Researcher: The target is an allene oxide cyclase barrel-like domain-containing protein from the Terrabacteria group.

Target sequence: MPSAVENPERQRSGQSTVVVVDYDRRVVSPADDSGISLVSTVLTEEFTGSLAGNGVADHVRVVRRDGTDTFTGIERFDGALDGRPGSFVLTAQGYTTARGVVHGRWEVVPGSATGELVGLRGHGVFTFIPECEDAGNAAANDVAERGAAADTLTYWYEAVD

Starting minibinder: MSEKIKELFKASRELFRELNEVKANGGDPAKLEDIKRRYDELYAAAGDNERAKAFIAILRSAV

All structures here, and all verdicts on whether a mutation strengthens, weakens or maintains binding, are computed rather than measured.

The first candidate changes binder Arg51 to Met and Ala54 to Gly. Both helix 3 residues touch target Ile129, and Arg51 also meets Cys132 and Glu133 and hydrogen-bonds to the Pro130 backbone. What happens?

Modeller: It scores far below the starting design, with no reliable placement on the target. Met cannot make that side-chain hydrogen bond and Gly may loosen the helix, so either could be responsible.

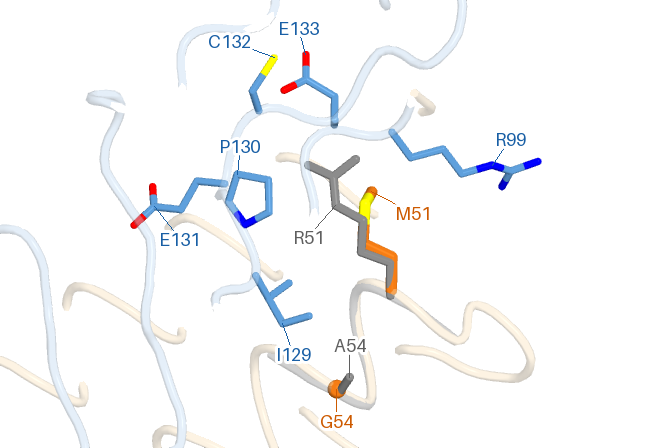
Arg51 to Met and Ala54 to Gly, overlaid on the earlier pose near target Ile129 and Pro130, with old side chains gray, new ones orange and target residues blue. Only one of the repeated predictions is pictured each time, with dashes for its possible hydrogen bonds; some don't hold up in repeat predictions, and the text doesn't count them.

Researcher: What about Arg51 to Glu with Phe16 to Met? Phe16, on helix 1, rests against target Thr17, Val19 and Thr48.

Modeller: The pair is expected to reduce affinity sharply, and no dependable pose emerges. Glu would bring negative charge to an acidic loop, while Met gives up a broad ring.

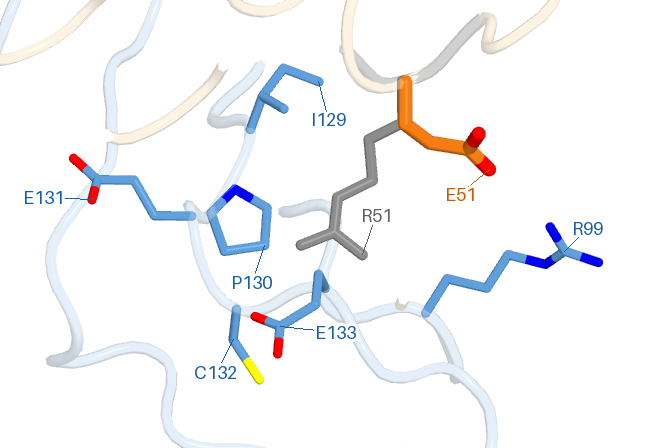
Arg51 to Glu, overlaid on the earlier pose near target Glu131 and Glu133.

Researcher: And Phe9 to Tyr alone? That helix 1 ring lies against target Glu131.

Modeller: It scores about level, so the starting design remains the incumbent. Tyr keeps that contact and hydrogen-bonds to the target's Cys132 backbone, but small gains and losses elsewhere leave no apparent net benefit.

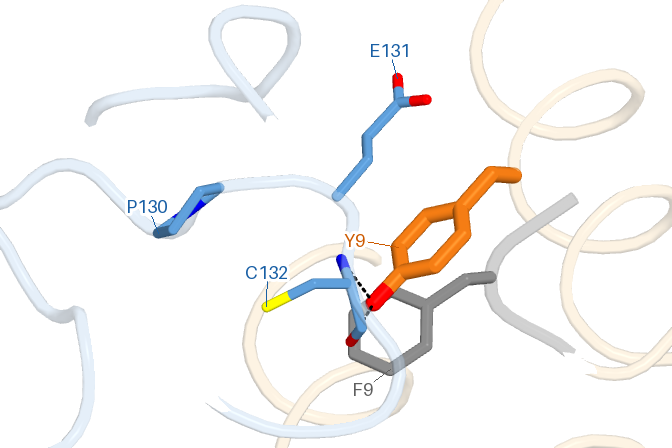
Phe9 to Tyr beside target Glu131 and Cys132.

Researcher: Take Asn20 to Asp and Phe55 to Ala. Asn20 hydrogen-bonds to target Glu46, and Phe55 covers target Ile129, Glu131, Gly147 and Ala148.

Modeller: This is much less likely to bind, by the model, and its position is uncertain. Asp probably repels Glu46, and Ala would leave a gap where the ring sat.

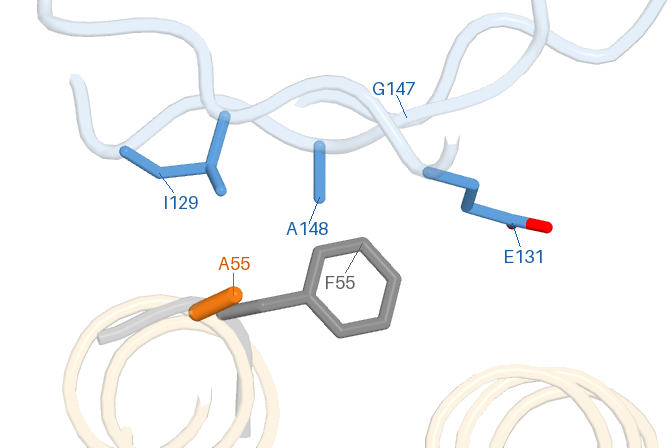
Phe55 to Ala, overlaid on the earlier pose near target Ile129 and Ala148.

Researcher: How do Arg51 to Ser and Ala62 to Gly fare? Arg51 bonds to target Pro130, and Ala62 touches target Thr48.

Modeller: They are expected to hurt, and the docking is unreliable. Ser is probably too short to reach that backbone, and Gly removes a packing methyl group.

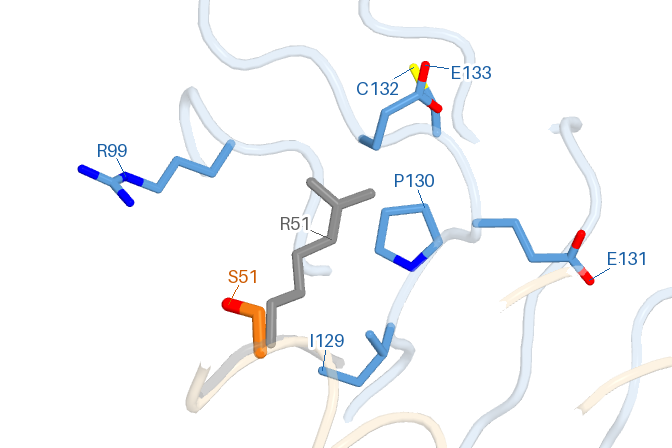
Arg51 to Ser, overlaid on the earlier pose near target Pro130 and Cys132.

Researcher: Suppose Arg51 to Gln comes with Met1 to Ser. The terminal Met only grazes target Glu131, Glu133 and Asp134.

Modeller: That falls far below the incumbent, without a credible pose. Met1 contributes little contact, so I suspect the lost reach and charge at 51, though that mutation isn't isolated.

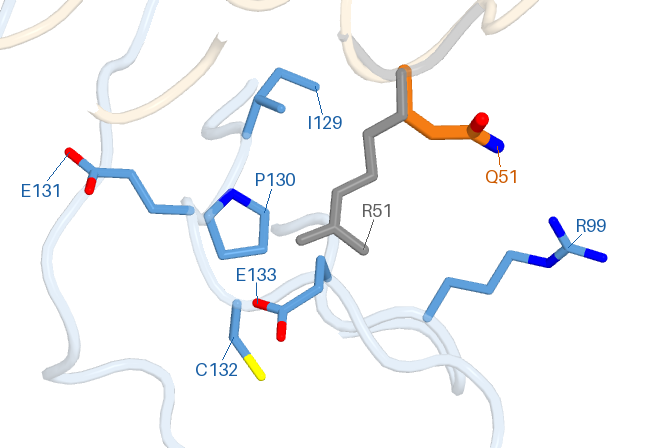
Arg51 to Gln, overlaid on the earlier pose near target Pro130 and Glu133.

Researcher: Next are Phe9 to Lys and Lys23 to Thr, where the old side chains lean on target Glu131 and Thr48 respectively.

Modeller: Predicted affinity drops steeply, and the model cannot place the binder with confidence. Lys might seem suited to a glutamate, but ring packing could matter more; shortening residue 23 may also cost something.

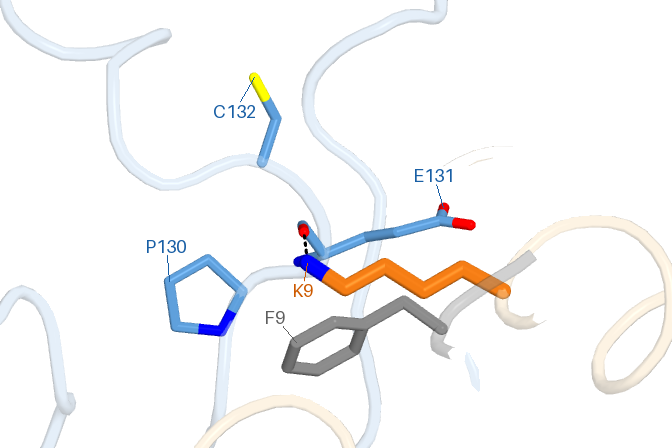
Phe9 to Lys near target Glu131.

Researcher: What of Asn20 to Arg and Tyr39 to Phe? Asn20 bonds to target Glu46, while Tyr39, on helix 2, has no persistent target contact.

Modeller: The modelled interface improves, and this becomes the incumbent with both mutations. Arg20 lies along Glu46, forms a salt bridge with it and hydrogen-bonds to target Thr48. Phe39 still makes no steady contact, so Arg is the likelier, though unproven, cause.

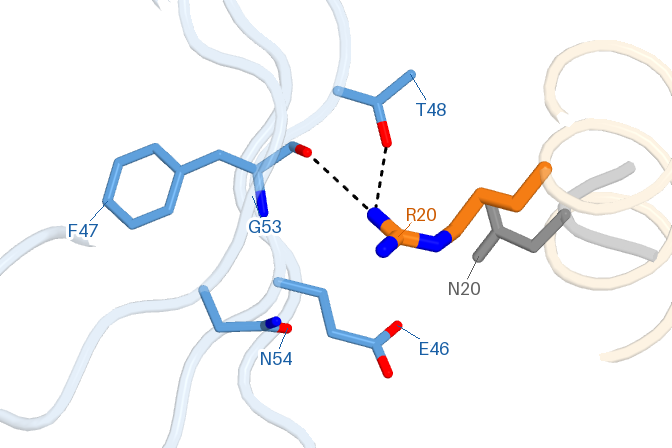
Asn20 to Arg near target Glu46 and Thr48.

Researcher: Then Leu59 to Ile? In the incumbent, this helix 3 leucine just brushes target Thr17, Val19 and Ala148.

Modeller: It is expected to enhance affinity and is carried forward. Ile settles against Val19 and Ala148, perhaps because branching nearer the backbone fits these strands better. Binder Arg17 gains a salt bridge to target Glu46 and binder Phe16 now touches it too, although residue 58 loses a backbone hydrogen bond to target Thr17.

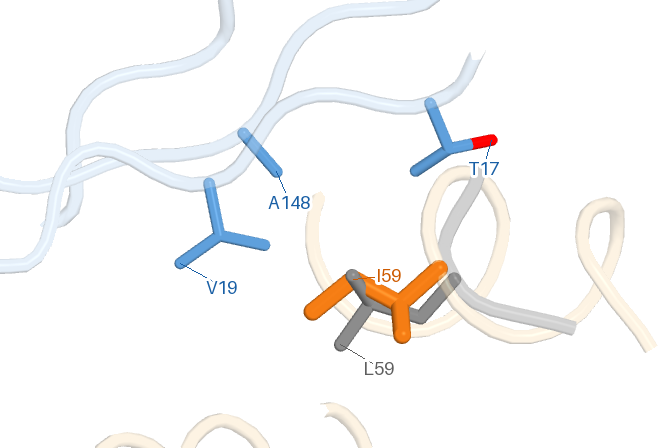
Leu59 to Ile beside target Thr17, Val19 and Ala148.

Researcher: Consider Phe9 to Lys with Arg20 to Ile. Phe9 still touches target Glu131. Arg20 now pairs with target Glu46 and hydrogen-bonds to Asn54 and the Phe47 and Gly53 backbones.

Modeller: The candidate is far less likely to bind, by the model, and has no trustworthy pose. Ile can supply none of those polar bonds, and the ring at 9 goes too.

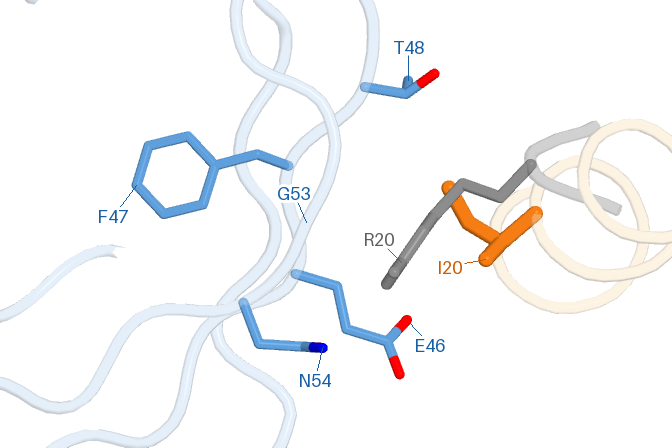
Arg20 to Ile near target Glu46 and Asn54.

Researcher: And Phe9 to Trp with Arg20 to Lys, at those same contacts?

Modeller: The modelled interface deteriorates badly. Trp keeps target Glu131 and bonds to the Cys132 backbone. Lys retains the Glu46 salt bridge but loses the bonds to Phe47, Gly53 and Asn54. Arginine's branched tip may matter beyond its charge, though Trp could share the blame.

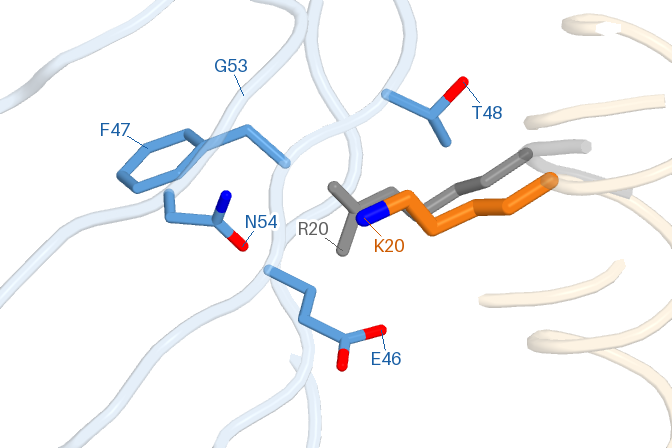
Arg20 to Lys near target Glu46, Phe47, Gly53 and Asn54.

Researcher: What if Arg20 to Lys accompanies Arg51 to Gln? Arg51 currently hydrogen-bonds to the backbones of target Arg99, Pro130 and Cys132.

Modeller: A large loss of affinity is expected, with no convincing placement. Both replacements offer fewer hydrogen-bond donors, which plausibly weakens both anchoring points.

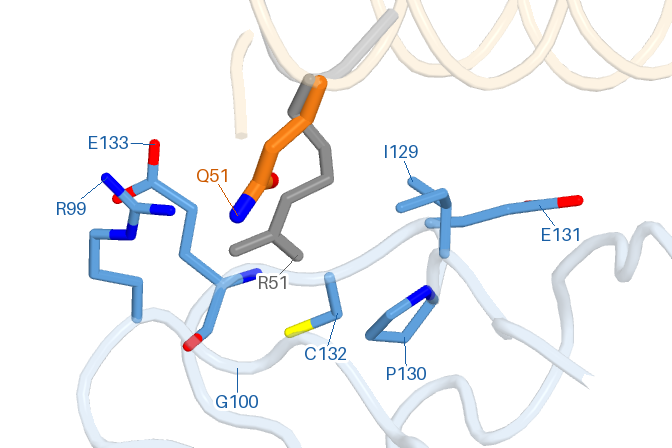
Arg51 to Gln, overlaid on the earlier pose near target Arg99, Pro130 and Cys132.

Researcher: How about Phe16 to His and Lys23 to Asn? Phe16 spans target Thr17, Val19, Glu46 and Thr48; Lys23 only skims Thr48 and Gly49.

Modeller: They score far below the incumbent. His hydrogen-bonds to Thr17 but loses the ring's packing, while Asn remains marginal. A polar bond seems a poor trade for that coverage.

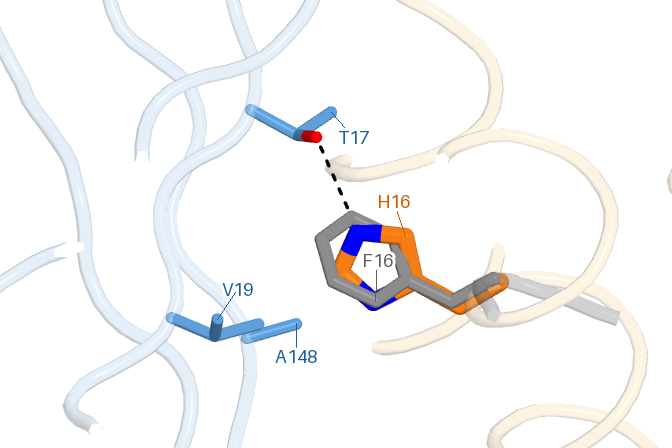
Phe16 to His near target Thr17 and Val19, with the old binder laid onto the new pose.

Researcher: And Phe9 to Thr with Phe16 to Pro, replacing the rings against target Glu131 and around target Val19?

Modeller: These are expected to hurt severely, and the pose is unresolved. Besides the loss of both rings, proline probably distorts helix 1.

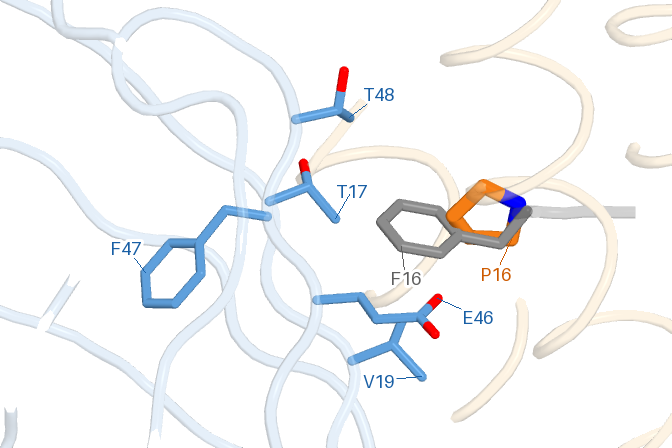
Phe16 to Pro, overlaid on the earlier pose near target Thr17, Val19 and Thr48.

Researcher: Now Phe9 to Gln and Ala54 to Pro. The old residues contact target Glu131 and Ile129 respectively.

Modeller: The modelled interface deteriorates greatly, and the binder shifts. Gln keeps Glu131 and bonds to the target's Cys132 backbone, but Pro makes no lasting contact and binder Arg51 loses its bond to target Pro130. Proline may be disturbing helix 3.

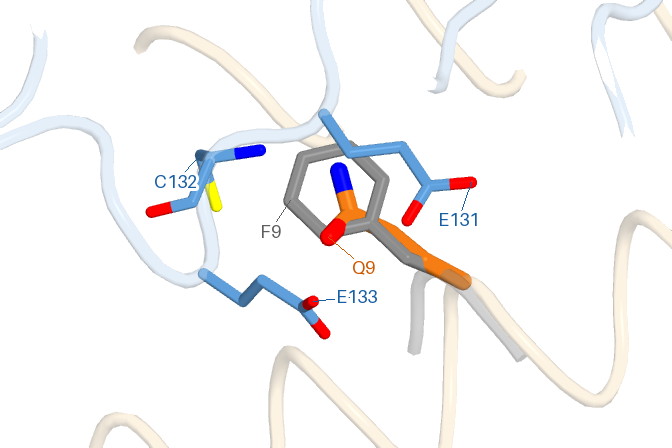
Phe9 to Gln beside target Glu131 and Cys132.

Researcher: What does Leu19 to Phe do? This helix 1 residue has no regular contact with the target.

Modeller: It makes binding much less likely, by the model. Phe only grazes target Thr48, and binder Arg13 loses contact with target Val19 and Arg146. The contacts don't fully explain this; the ring might disturb the binder's own packing.

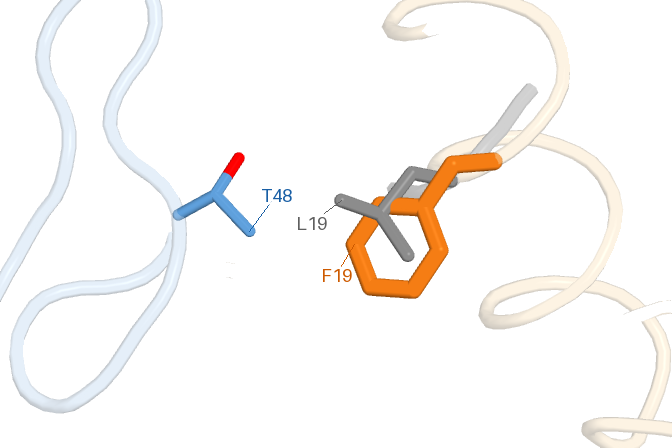
Leu19 to Phe near target Thr48.

Researcher: Take Arg51 to Tyr and Ile59 to Phe. Arg51 bonds to the target backbone around Pro130, and Ile59 sits on target Val19 and Ala148.

Modeller: The pair is expected to reduce affinity considerably. Tyr keeps the Pro130 bond but loses those to Arg99 and Cys132. Phe retains Ile's partners, yet binder Phe16 and Arg17 lose target Glu46, suggesting the added bulk unsettles helix 1.

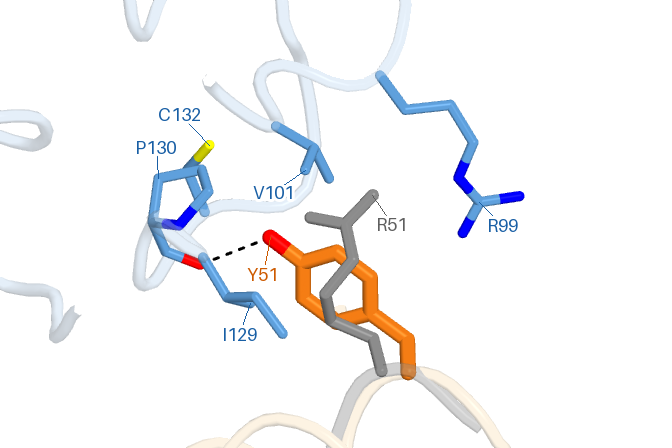
Arg51 to Tyr near target Arg99, Pro130 and Cys132, with the old binder laid onto the new pose.

Researcher: What about Arg13 to Gln and Ala62 to Gly? Arg13 forms a salt bridge with target Glu131 and touches Val19 and the like-charged Arg146. Ala62 now rests on target Thr17.

Modeller: That scores far below the incumbent. Gln keeps only a hydrogen bond to Glu131, and Gly scarcely reaches Thr17. Any relief from repulsion appears outweighed by the lost salt bridge and packing.

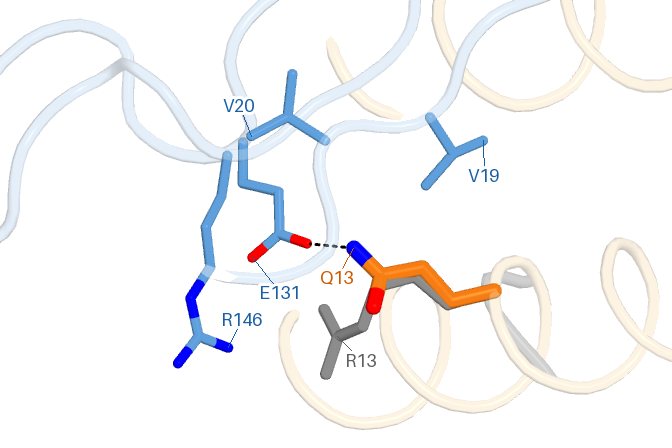
Arg13 to Gln near target Val19, Glu131 and Arg146.

Researcher: And Phe9 to Tyr with Ile58 to Leu? Phe9 touches target Glu131, while Ile58 covers target Ile129, Ala148, Ala149 and Ala150.

Modeller: Together they are expected to help, and both are kept. Each retains the same partners, so contacts don't explain the gain. Tyr alone was neutral in an earlier background, hinting at Leu, which generally suits helices better.

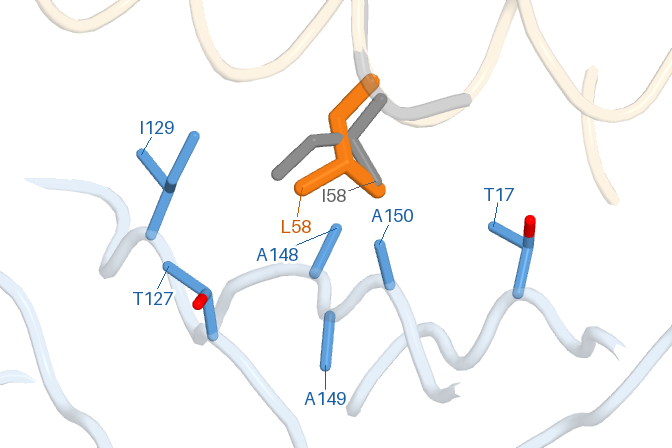
Ile58 to Leu against target Ile129, Ala148, Ala149 and Ala150.

Researcher: Which design is best overall?

Modeller: That one, which scores far above the start and has a confidently predicted interface. It carries Phe9 to Tyr, Asn20 to Arg, Tyr39 to Phe, Ile58 to Leu and Leu59 to Ile.

Final sequence: MSEKIKELYKASRELFRELREVKANGGDPAKLEDIKRRFDELYAAAGDNERAKAFIALIRSAV

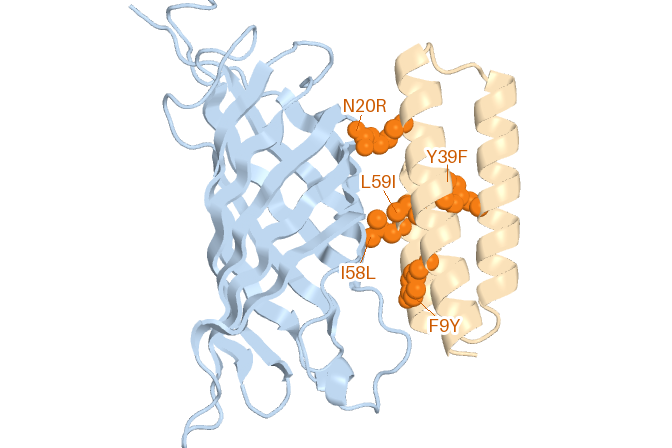
The final complex, with the target pale blue, the binder pale orange and side chains that differ from the start as orange spheres.

Researcher: So what does this target want from a binder?

Modeller: The predictions favor nonpolar packing on its strands, flanked by arginines. Binder Phe16 covers target Thr17, Val19 and Thr48, while Phe55 and Leu58 cover the region around Ala148, with Leu58 reaching Ile129. Ile59 and a small Ala62 finish against target Thr17, and Phe or Tyr at 9 suits target Glu131.

Binder Arg13 pairs with target Glu131, and Arg17 and Arg20 with target Glu46. Arg20 and Arg51 also hydrogen-bond to the target backbone, so both seem to need arginine's reach and donors.

The predictions disfavor replacing Arg13, Arg20 or Arg51, removing the interface rings, putting Pro or Gly into the contacting helices, and placing Phe at 19. Apart from that last case, these warnings rest on paired mutations, so each position's share remains uncertain.